# Reading the interface of a minibinder for an archaeal NusA-like factor

The target is an archaeal NusA-like transcription termination signal-binding factor, or possibly one domain of it. Its site comprises an exposed strand near the N-terminus, the helix that follows, and an adjoining patch. The 64-residue binder pairs a strand with the target's strand and lays a helix alongside.

Target sequence: MTNVRIKLDTQTIQNLALFEKVTKASVKDCIEKDDEIIFIIDKKDFGKAIGRNGSNVKKMEQKLRKKVTLLKFDSNPEKFAENLLKPVPVKKASIENNDENQKILNIVIKSSQRAFPSKKVKKTKTLLKKYFPEIQEVIIRV

Starting binder: MKKKYDIEIEIENNIIRIRINDKAAVIRFKKPIDLFDVVATVIRLYRKGKLTLEYLVKKLKELE

In silico complex, binder last:
Amino acid sequence: MTNVRIKLDTQTIQNLALFEKVTKASVKDCIEKDDEIIFIIDKKDFGKAIGRNGSNVKKMEQKLRKKVTLLKFDSNPEKFAENLLKPVPVKKASIENNDENQKILNIVIKSSQRAFPSKKVKKTKTLLKKYFPEIQEVIIRV
Amino acid sequence: MKKKYDIEIEIENNIIRIRINDKAAVIRFKKPIDLFDVVATVIRLYRKGKLTLEYLVKKLKELE
């Protein structure tokens, strides 16, 4: 079954509540990792979430004592992929069906082979599949 | 601090499946529901000290 799934434990709810209090921005999800906390932000509120000169991000990092990353959500998976990959430029993005009639998101980026951004690519694929479960595979290539 | 939460939310089109701790519910909406609205509702109820499955279901149904 392909569906959007989120998990909210007490810590996650506390982080989300703090974020909304500090920024007044609509938030979709909060993902805590070892060295960062990621907030998925409504695109209409993205500037407000960052704050003037990044002031809201700095305040959140101080309160959470962890790096804070804001990612701009888009309901178009091609555009969301572009947002997730910044500052890496996206040359092309398209959704195609494979031989089994499954949706494949194909993305071509501007990057050298020596500078292939493997960590950013992996994070991008994970987030795309989380919020767009109808997409069977995400292919990101140079 | 005083109350511990373990919440799972699954959204498929117009159907939301919610579990809060040991209680669960399935809600069918007339139209697809936005995850931003669901999370906003959870945050609001949490701040008011009213985050229970019953109140969350009630408030989500009011979004129709």
């Amino acid at each position: 079954m392909t569906n959007v799934r989120i998990k909210l434990d007490t810590q996650t709810i506390q982080n989300l509540a703090l974020f909304e209090k500090v920024t007044k921005a609509s938030v979709k999800d909060c993902i805590e990792k070892d060295d960062e906390i990621i907030f998925i932000i409504d695109k209409k509120d993205f500037g407000k979430a960052i704050g003037r000169n990044g002031s809201n991000v700095k305040k959140m990092e101080q309160k959470l004592r962890k790096k804070v990353t804001l990612l701009k959500f888009d309901s178009n998976p091609e555009k969301f992929a572009e947002n997730l990959l910044k500052p890496v430029p996206v040359k092309k993005a398209s959704i195609e069906n494979n031989d089994e009639n499954q949706k494949i998101l194909n993305i071509v980026i501007k990057s050298s082979q020596r500078a292939f951004p493997s960590k950013k690519v992996k994070k991008t694929k994970t987030l795309l599949k989380k919020y767009f479960p109808e997409i069977q595979e995400v292919i990101i290539r140079v | 601090m005083k109350k511990k939460y373990d919440i799972e939310i699954e959204i498929e089109n117009n159907i939301i499946r919610i579990r809060i701790n040991d209680k669960a519910a399935v809600i069918r909406f007339k139209k697809p529901i936005d995850l931003f609205d669901v999370v906003a509702t959870v945050i609001r109820l949490y701040r008011k000290g009213k985050l229970t499955l019953e109140y969350l279901v009630k408030k989500l149904k009011e979004l129709e």

All structures and shifts in binding here come from computation, not measurement. Each variant is compared with the parent sequence, the best design up to that point.

## F36A

Binder F36, in the helix, rests against target S26, V27, K28, I41, D42 and F73. The predicted effect of F36A on binding is neutral. Alanine only grazes this patch, so the ring apparently contributes little overall despite its broad contact. The parent sequence stays.

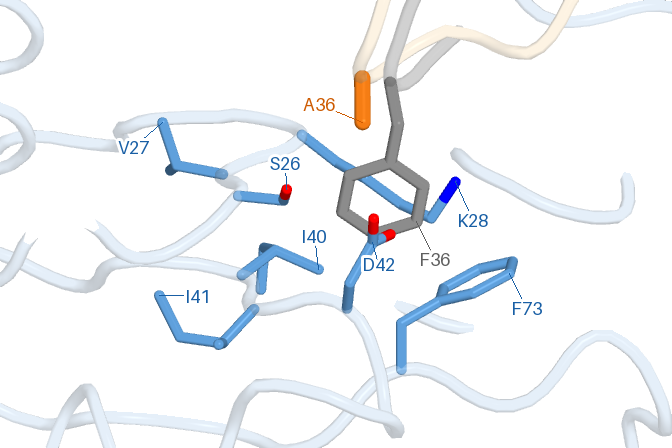
F36A beside target S26, V27, K28 and D42, with the old side chain gray, the new one orange and target residues blue. Each close-up shows one of several predicted models, with close polar atoms joined by dashes; some don't hold up in repeat predictions, and the text doesn't count them.

## F36W

The same phenylalanine becomes tryptophan. In this variant, the binder's modelled hold on the target is weaker. W36 keeps most of the old contacts, but binder V39 loses target K28. A site that tolerates alanine may lack room for a larger ring. The change is dropped.

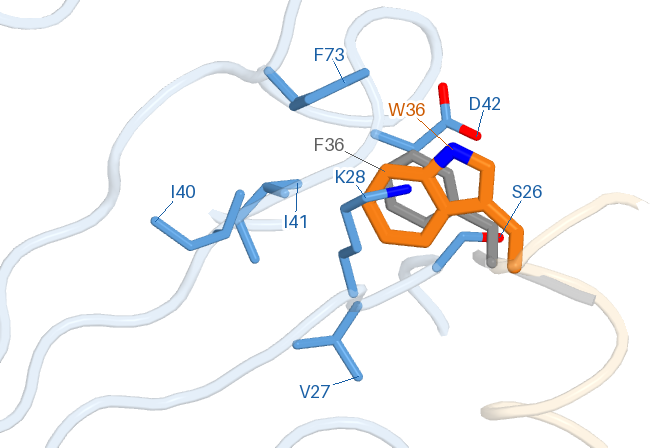
F36W beside target V27, K28, I41, D42 and F73.

## I7V, F36A and R47V

Alongside F36A, this variant shortens binder I7, which touches target L8 and I13, and replaces R47, which forms a salt bridge with target E20, hydrogen-bonds to the A17 backbone and touches K21. Predicted affinity falls. V7 keeps L8 but loses I13, and V47 merely brushes A17. Losing arginine's polar bonds is a plausible cause, though not an isolated one. The parent sequence stays.

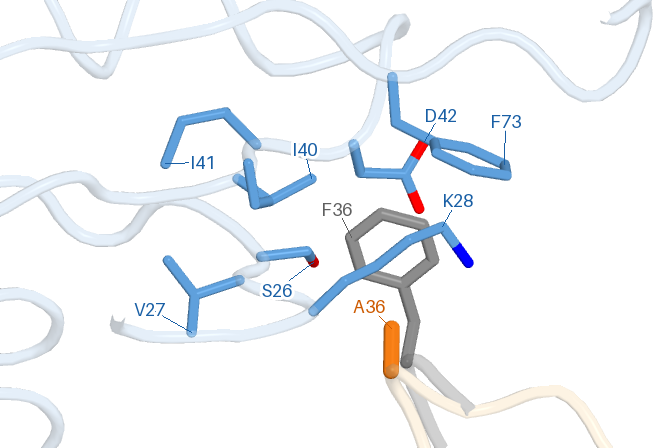
F36A, one of this variant's changes, beside target V27, K28 and D42.

## E8D, I9G and L51F

In the binder's strand, E8 lies against target K7, while I9 contacts target I6 through backbone and side chain. Loop residue L51 grazes target I13. The computed effect of these changes is detrimental. The strand slips register: G9 pairs with target L8, and binder I7 with target T10. Flexible glycine may destabilize the original pairing, but the other changes could contribute. None is kept.

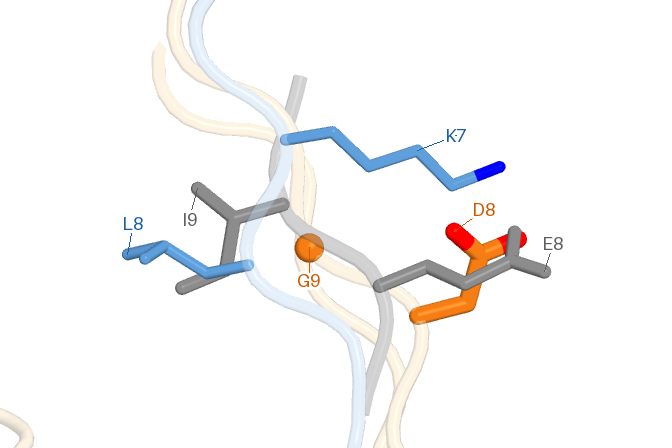
I9G and E8D near target K7 and L8, with the parent overlaid on the variant.

## I7V, I18V and F36A

Binder I7 again starts against target L8 and I13, and F36 against the patch around K28. I18, in the binder's second strand, has no steady target contact. This variant is predicted to hold the target more strongly and becomes the parent sequence.

V7 keeps its pairing with target L8, V18 stays off the interface, and A36 touches lightly. Binder E8 gains target R5, and V39 gains target L16. No single change can be credited. The earlier variant with I7V and F36A lost ground, which points to keeping R47, adding I18V, or both.

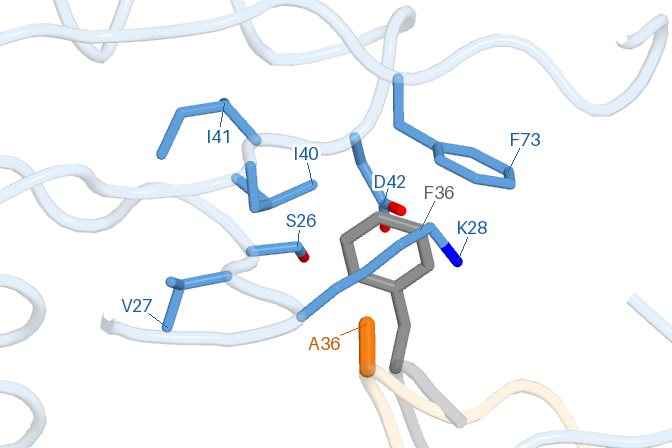
F36A, one of this variant's changes, beside target S26, V27, K28 and D42.

## E12D

Binder E12, toward the end of the pairing strand, touches target N3. With E12D, predicted affinity rises, and this variant becomes the parent sequence. D12 still touches N3, while new backbone hydrogen bonds join binder I11 to target N3 and binder N13 to target M1. The shorter side chain, with the same charge, may let the strands pair further toward the target's N-terminus.

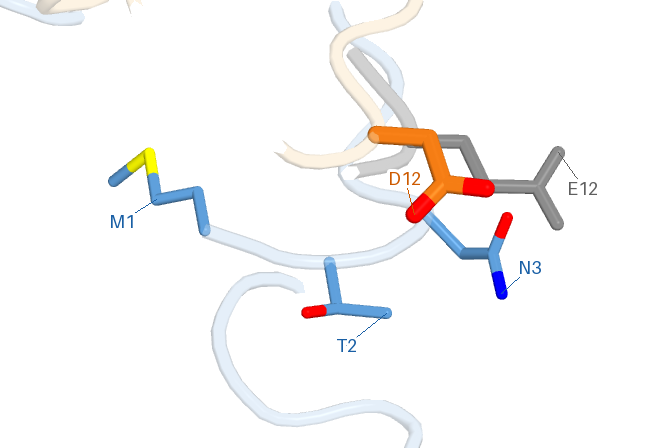
E12D beside target M1, T2 and N3.

## V39T

Binder V39, in the helix, touches target L16. The modelled effect of V39T is detrimental. Threonine keeps L16, adds target V27 and K28, and hydrogen-bonds to the K28 backbone, but the strand's backbone bonds to target N3 and M1 disappear. A partly buried hydroxyl may cost more than its hydrogen bond repays. Valine stays.

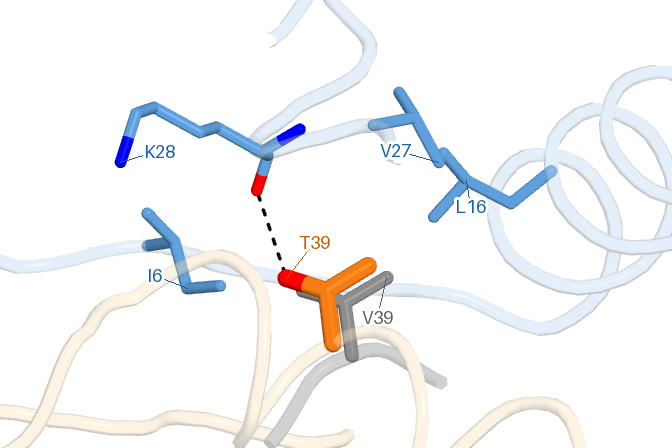
V39T among target I6, L16, V27 and K28.

## V7F

Binder V7 pairs with the backbone of target L8 and touches its side chain. In the V7F variant, the predicted hold is much weaker. F7 retains both interactions, so local contacts do not explain the loss, although the distant backbone bonds to target N3 and M1 vanish. Valine and isoleucine, both branched close to the backbone, may suit this strand better than a ring. The change is dropped.

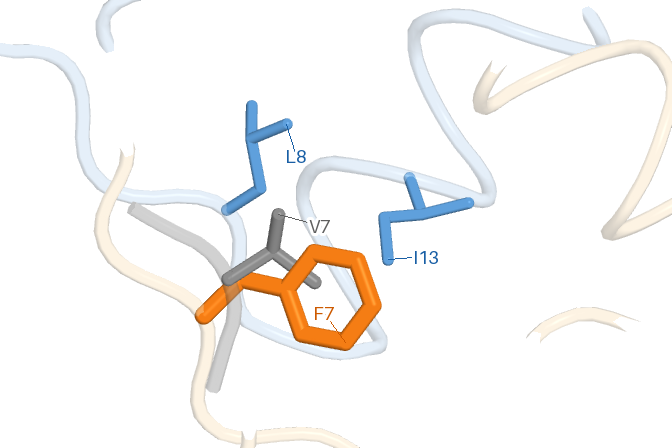
V7F beside target L8 and I13.

## E8K, I11Y and L35V

Binder E8 forms a salt bridge with target R5 and touches K7. I11 pairs with target N3 and V4, and L35 touches target M1, I6 and K28. Computed affinity drops sharply. The register slips, pairing Y11 with target I6 and binder V7 with target T10. K8 leaves R5, and V35 touches target V4 and I6. Charge repulsion or tyrosine's bulk could drive the shift, but their effects cannot be separated. The parent sequence stays.

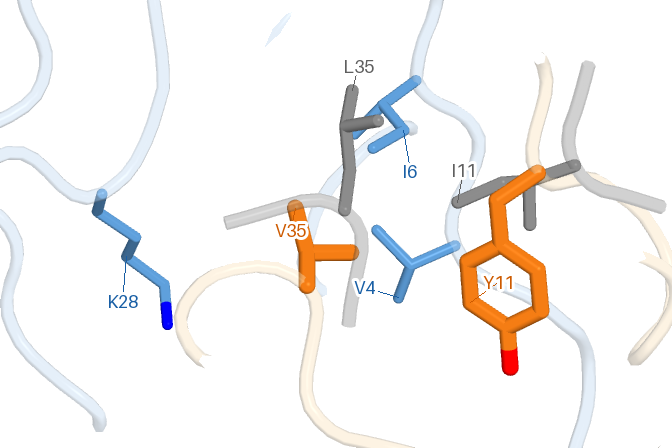
I11Y and L35V near target V4, I6 and K28, with the parent overlaid on the variant.

## E8M, D12N and R47F

These changes neutralize binder E8, bridged to target R5; D12, against target N3; and R47, bonded to target A17 and E20. Their predicted effect is strongly detrimental. M8 still touches R5 and K7, N12 hydrogen-bonds to N3, and F47 rests on A17. However, the salt bridges from positions 8 and 47 are gone, as is the backbone pairing with N3 and M1. These losses probably add up, and no change is kept.

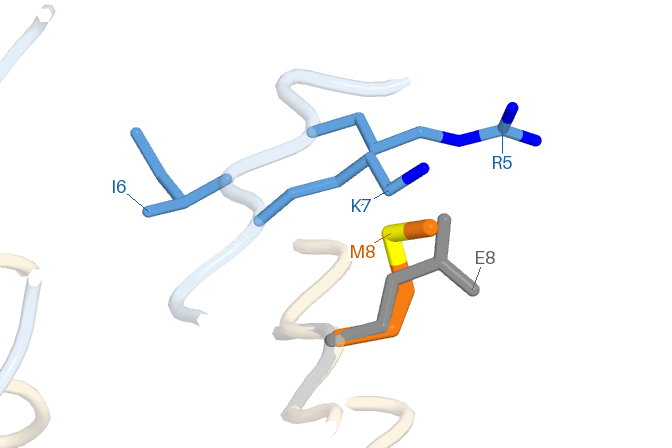
E8M beside target R5, I6 and K7.

## D6L

Binder D6 only skims target L8. In the D6L variant, the modelled hold is about the same. Leucine gains contact with target D9, while binder E8 loses its salt bridge with target R5 and V7 loses its packing against target L8. Position 6 seems permissive, and that bridge may be dispensable. Aspartate stays.

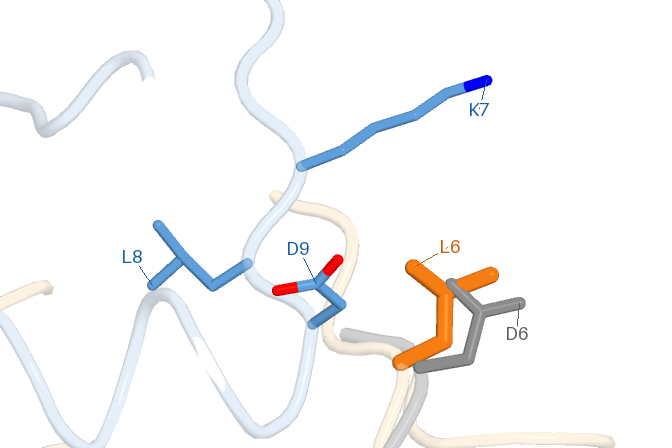
D6L beside target K7, L8 and D9.

## Y5F, I43L and L51M

Binder Y5 hydrogen-bonds to target T10 through its backbone and lies against T10 and I13. I43 touches target L16 and A17, and L51 grazes target I13. Predicted affinity declines. F5 keeps the backbone bonds but loses the packing, L43 additionally reaches target E20, and M51 remains peripheral. Poorer seating of the ring may contribute, though nothing isolates it. The parent sequence stays.

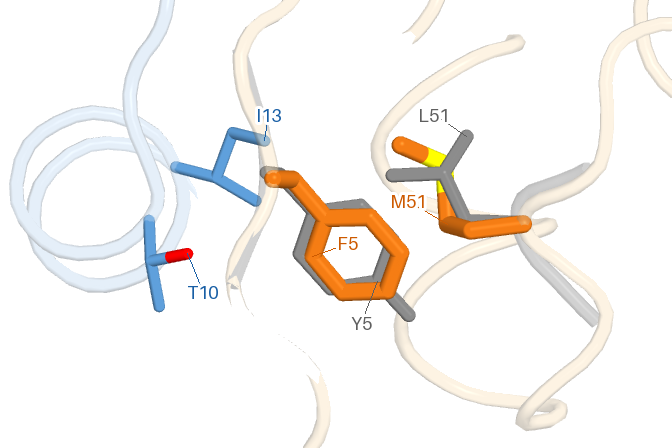
Y5F and L51M near target T10 and I13.

## L35I, V39L and I43L

Along the binder's helix, L35 touches target M1, I6 and K28, V39 touches target L16, and I43 touches target L16 and A17. The computed effect of these changes is detrimental. I35 adds target V4 and a backbone bond to M1, L39 moves to target I6, L8 and K28, and L43 adds target E20. Meanwhile, the strand loses its backbone bonds to N3 and M1, and binder E10 its bridge to target R5. The reshaped helix face may disturb the neighboring strand. None is kept.

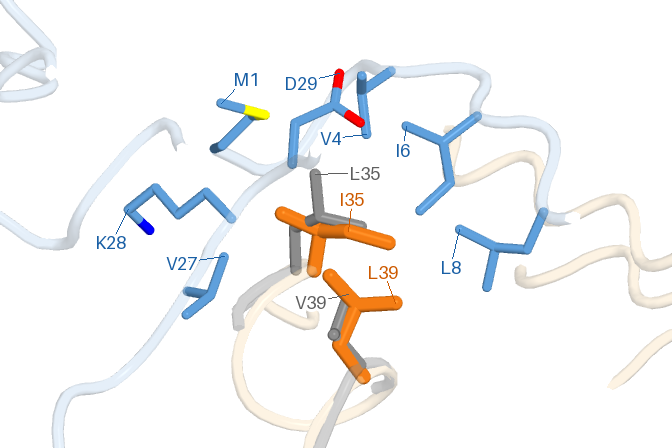
L35I and V39L among target M1, V4, I6, L8 and K28.

## D34E

Binder D34, in a loop just before the helix, forms a salt bridge with target K28 and sits near the like-charged target D42. In the D34E variant, the predicted hold is much weaker. Glutamate hardly reaches K28, and the backbone pairing with target N3 and M1 is lost. Since the charge is unchanged, the extra length probably misplaces the carboxylate. Aspartate stays.

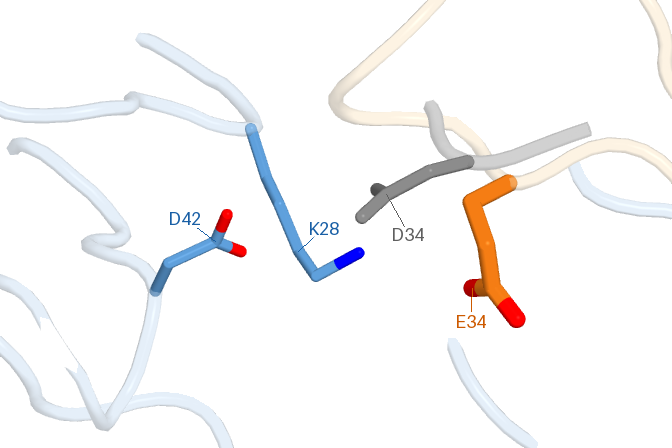
D34E near target K28 and D42.

## Y5N, N13E and D34S

Binder Y5 sits against target T10 and I13, N13 pairs with target M1, and D34 bridges to target K28. Modelled affinity falls steeply. N5 makes only glancing contacts, E13 touches M1 without the backbone bond, and S34 has no steady partner. Loosening both ends of the strand while removing a salt bridge plausibly explains the loss, though each share is unknown. The parent sequence stays.

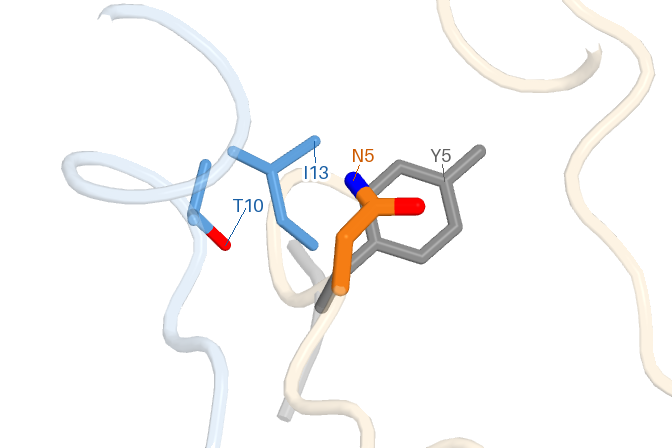
Y5N beside target T10 and I13.

## V7Y

Binder V7, paired with and resting on target L8, becomes tyrosine. The predicted effect is strongly detrimental. The strand slides, and Y7 takes over binder Y5's place against target T10 and I13. Together with V7F, this suggests that an aromatic ring fits poorly opposite L8. Valine stays.

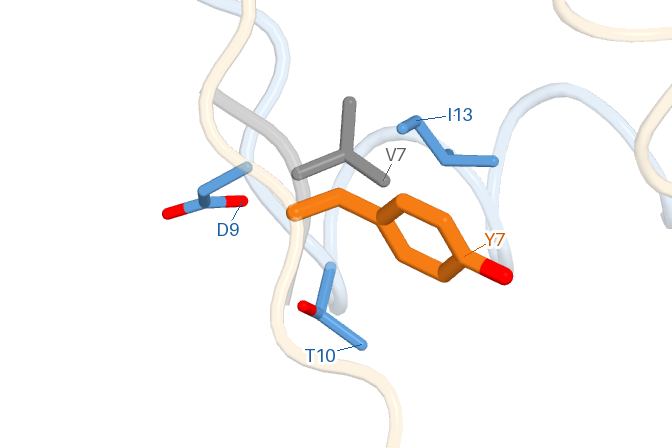
V7Y near target D9, T10 and I13, with the parent overlaid on the variant.

## What this target wants from a binder

The best design carries I7V, E12D, I18V and F36A. It is predicted to bind better than the starting design, with a confidently modelled interface.

Final binder: MKKKYDVEIEIDNNIIRVRINDKAAVIRFKKPIDLADVVATVIRLYRKGKLTLEYLVKKLKELE

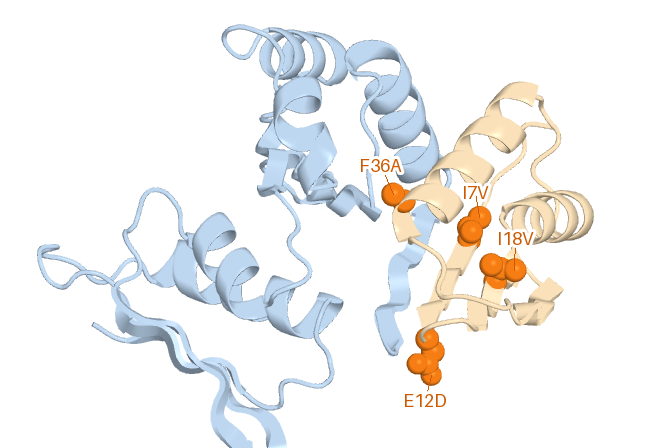
The final complex, with the target pale blue, the binder pale orange and the changed side chains as orange spheres.

The predictions favor a binder strand paired in register from target T10 back to M1. Binder Y5 covers target T10 and I13, compact branched residues at 7, 9 and 11 follow the target's strand, and aspartate at 12 goes with the extended pairing. Acidic E8 and E10 face target R5.

On the binder's helix, they favor nonpolar L35, V39 and I43 against target I6, L16 and A17, with Y46 beside target I13 and Q14. Alanine suffices at 36. Binder D34 meets target K28, and R47 meets target E20. The preferences at 5, 8, 9, 11, 35, 43 and 47 rest on combined changes and are less certain, and positions 10 and 46 are untested.

The predictions argue against aromatic rings at binder position 7, tryptophan at 36, threonine at 39 and glutamate at 34. Extra local contacts are a poor guide here: variants that slip the strand's register or lose its pairing with the target's N-terminus are consistently predicted to bind more weakly.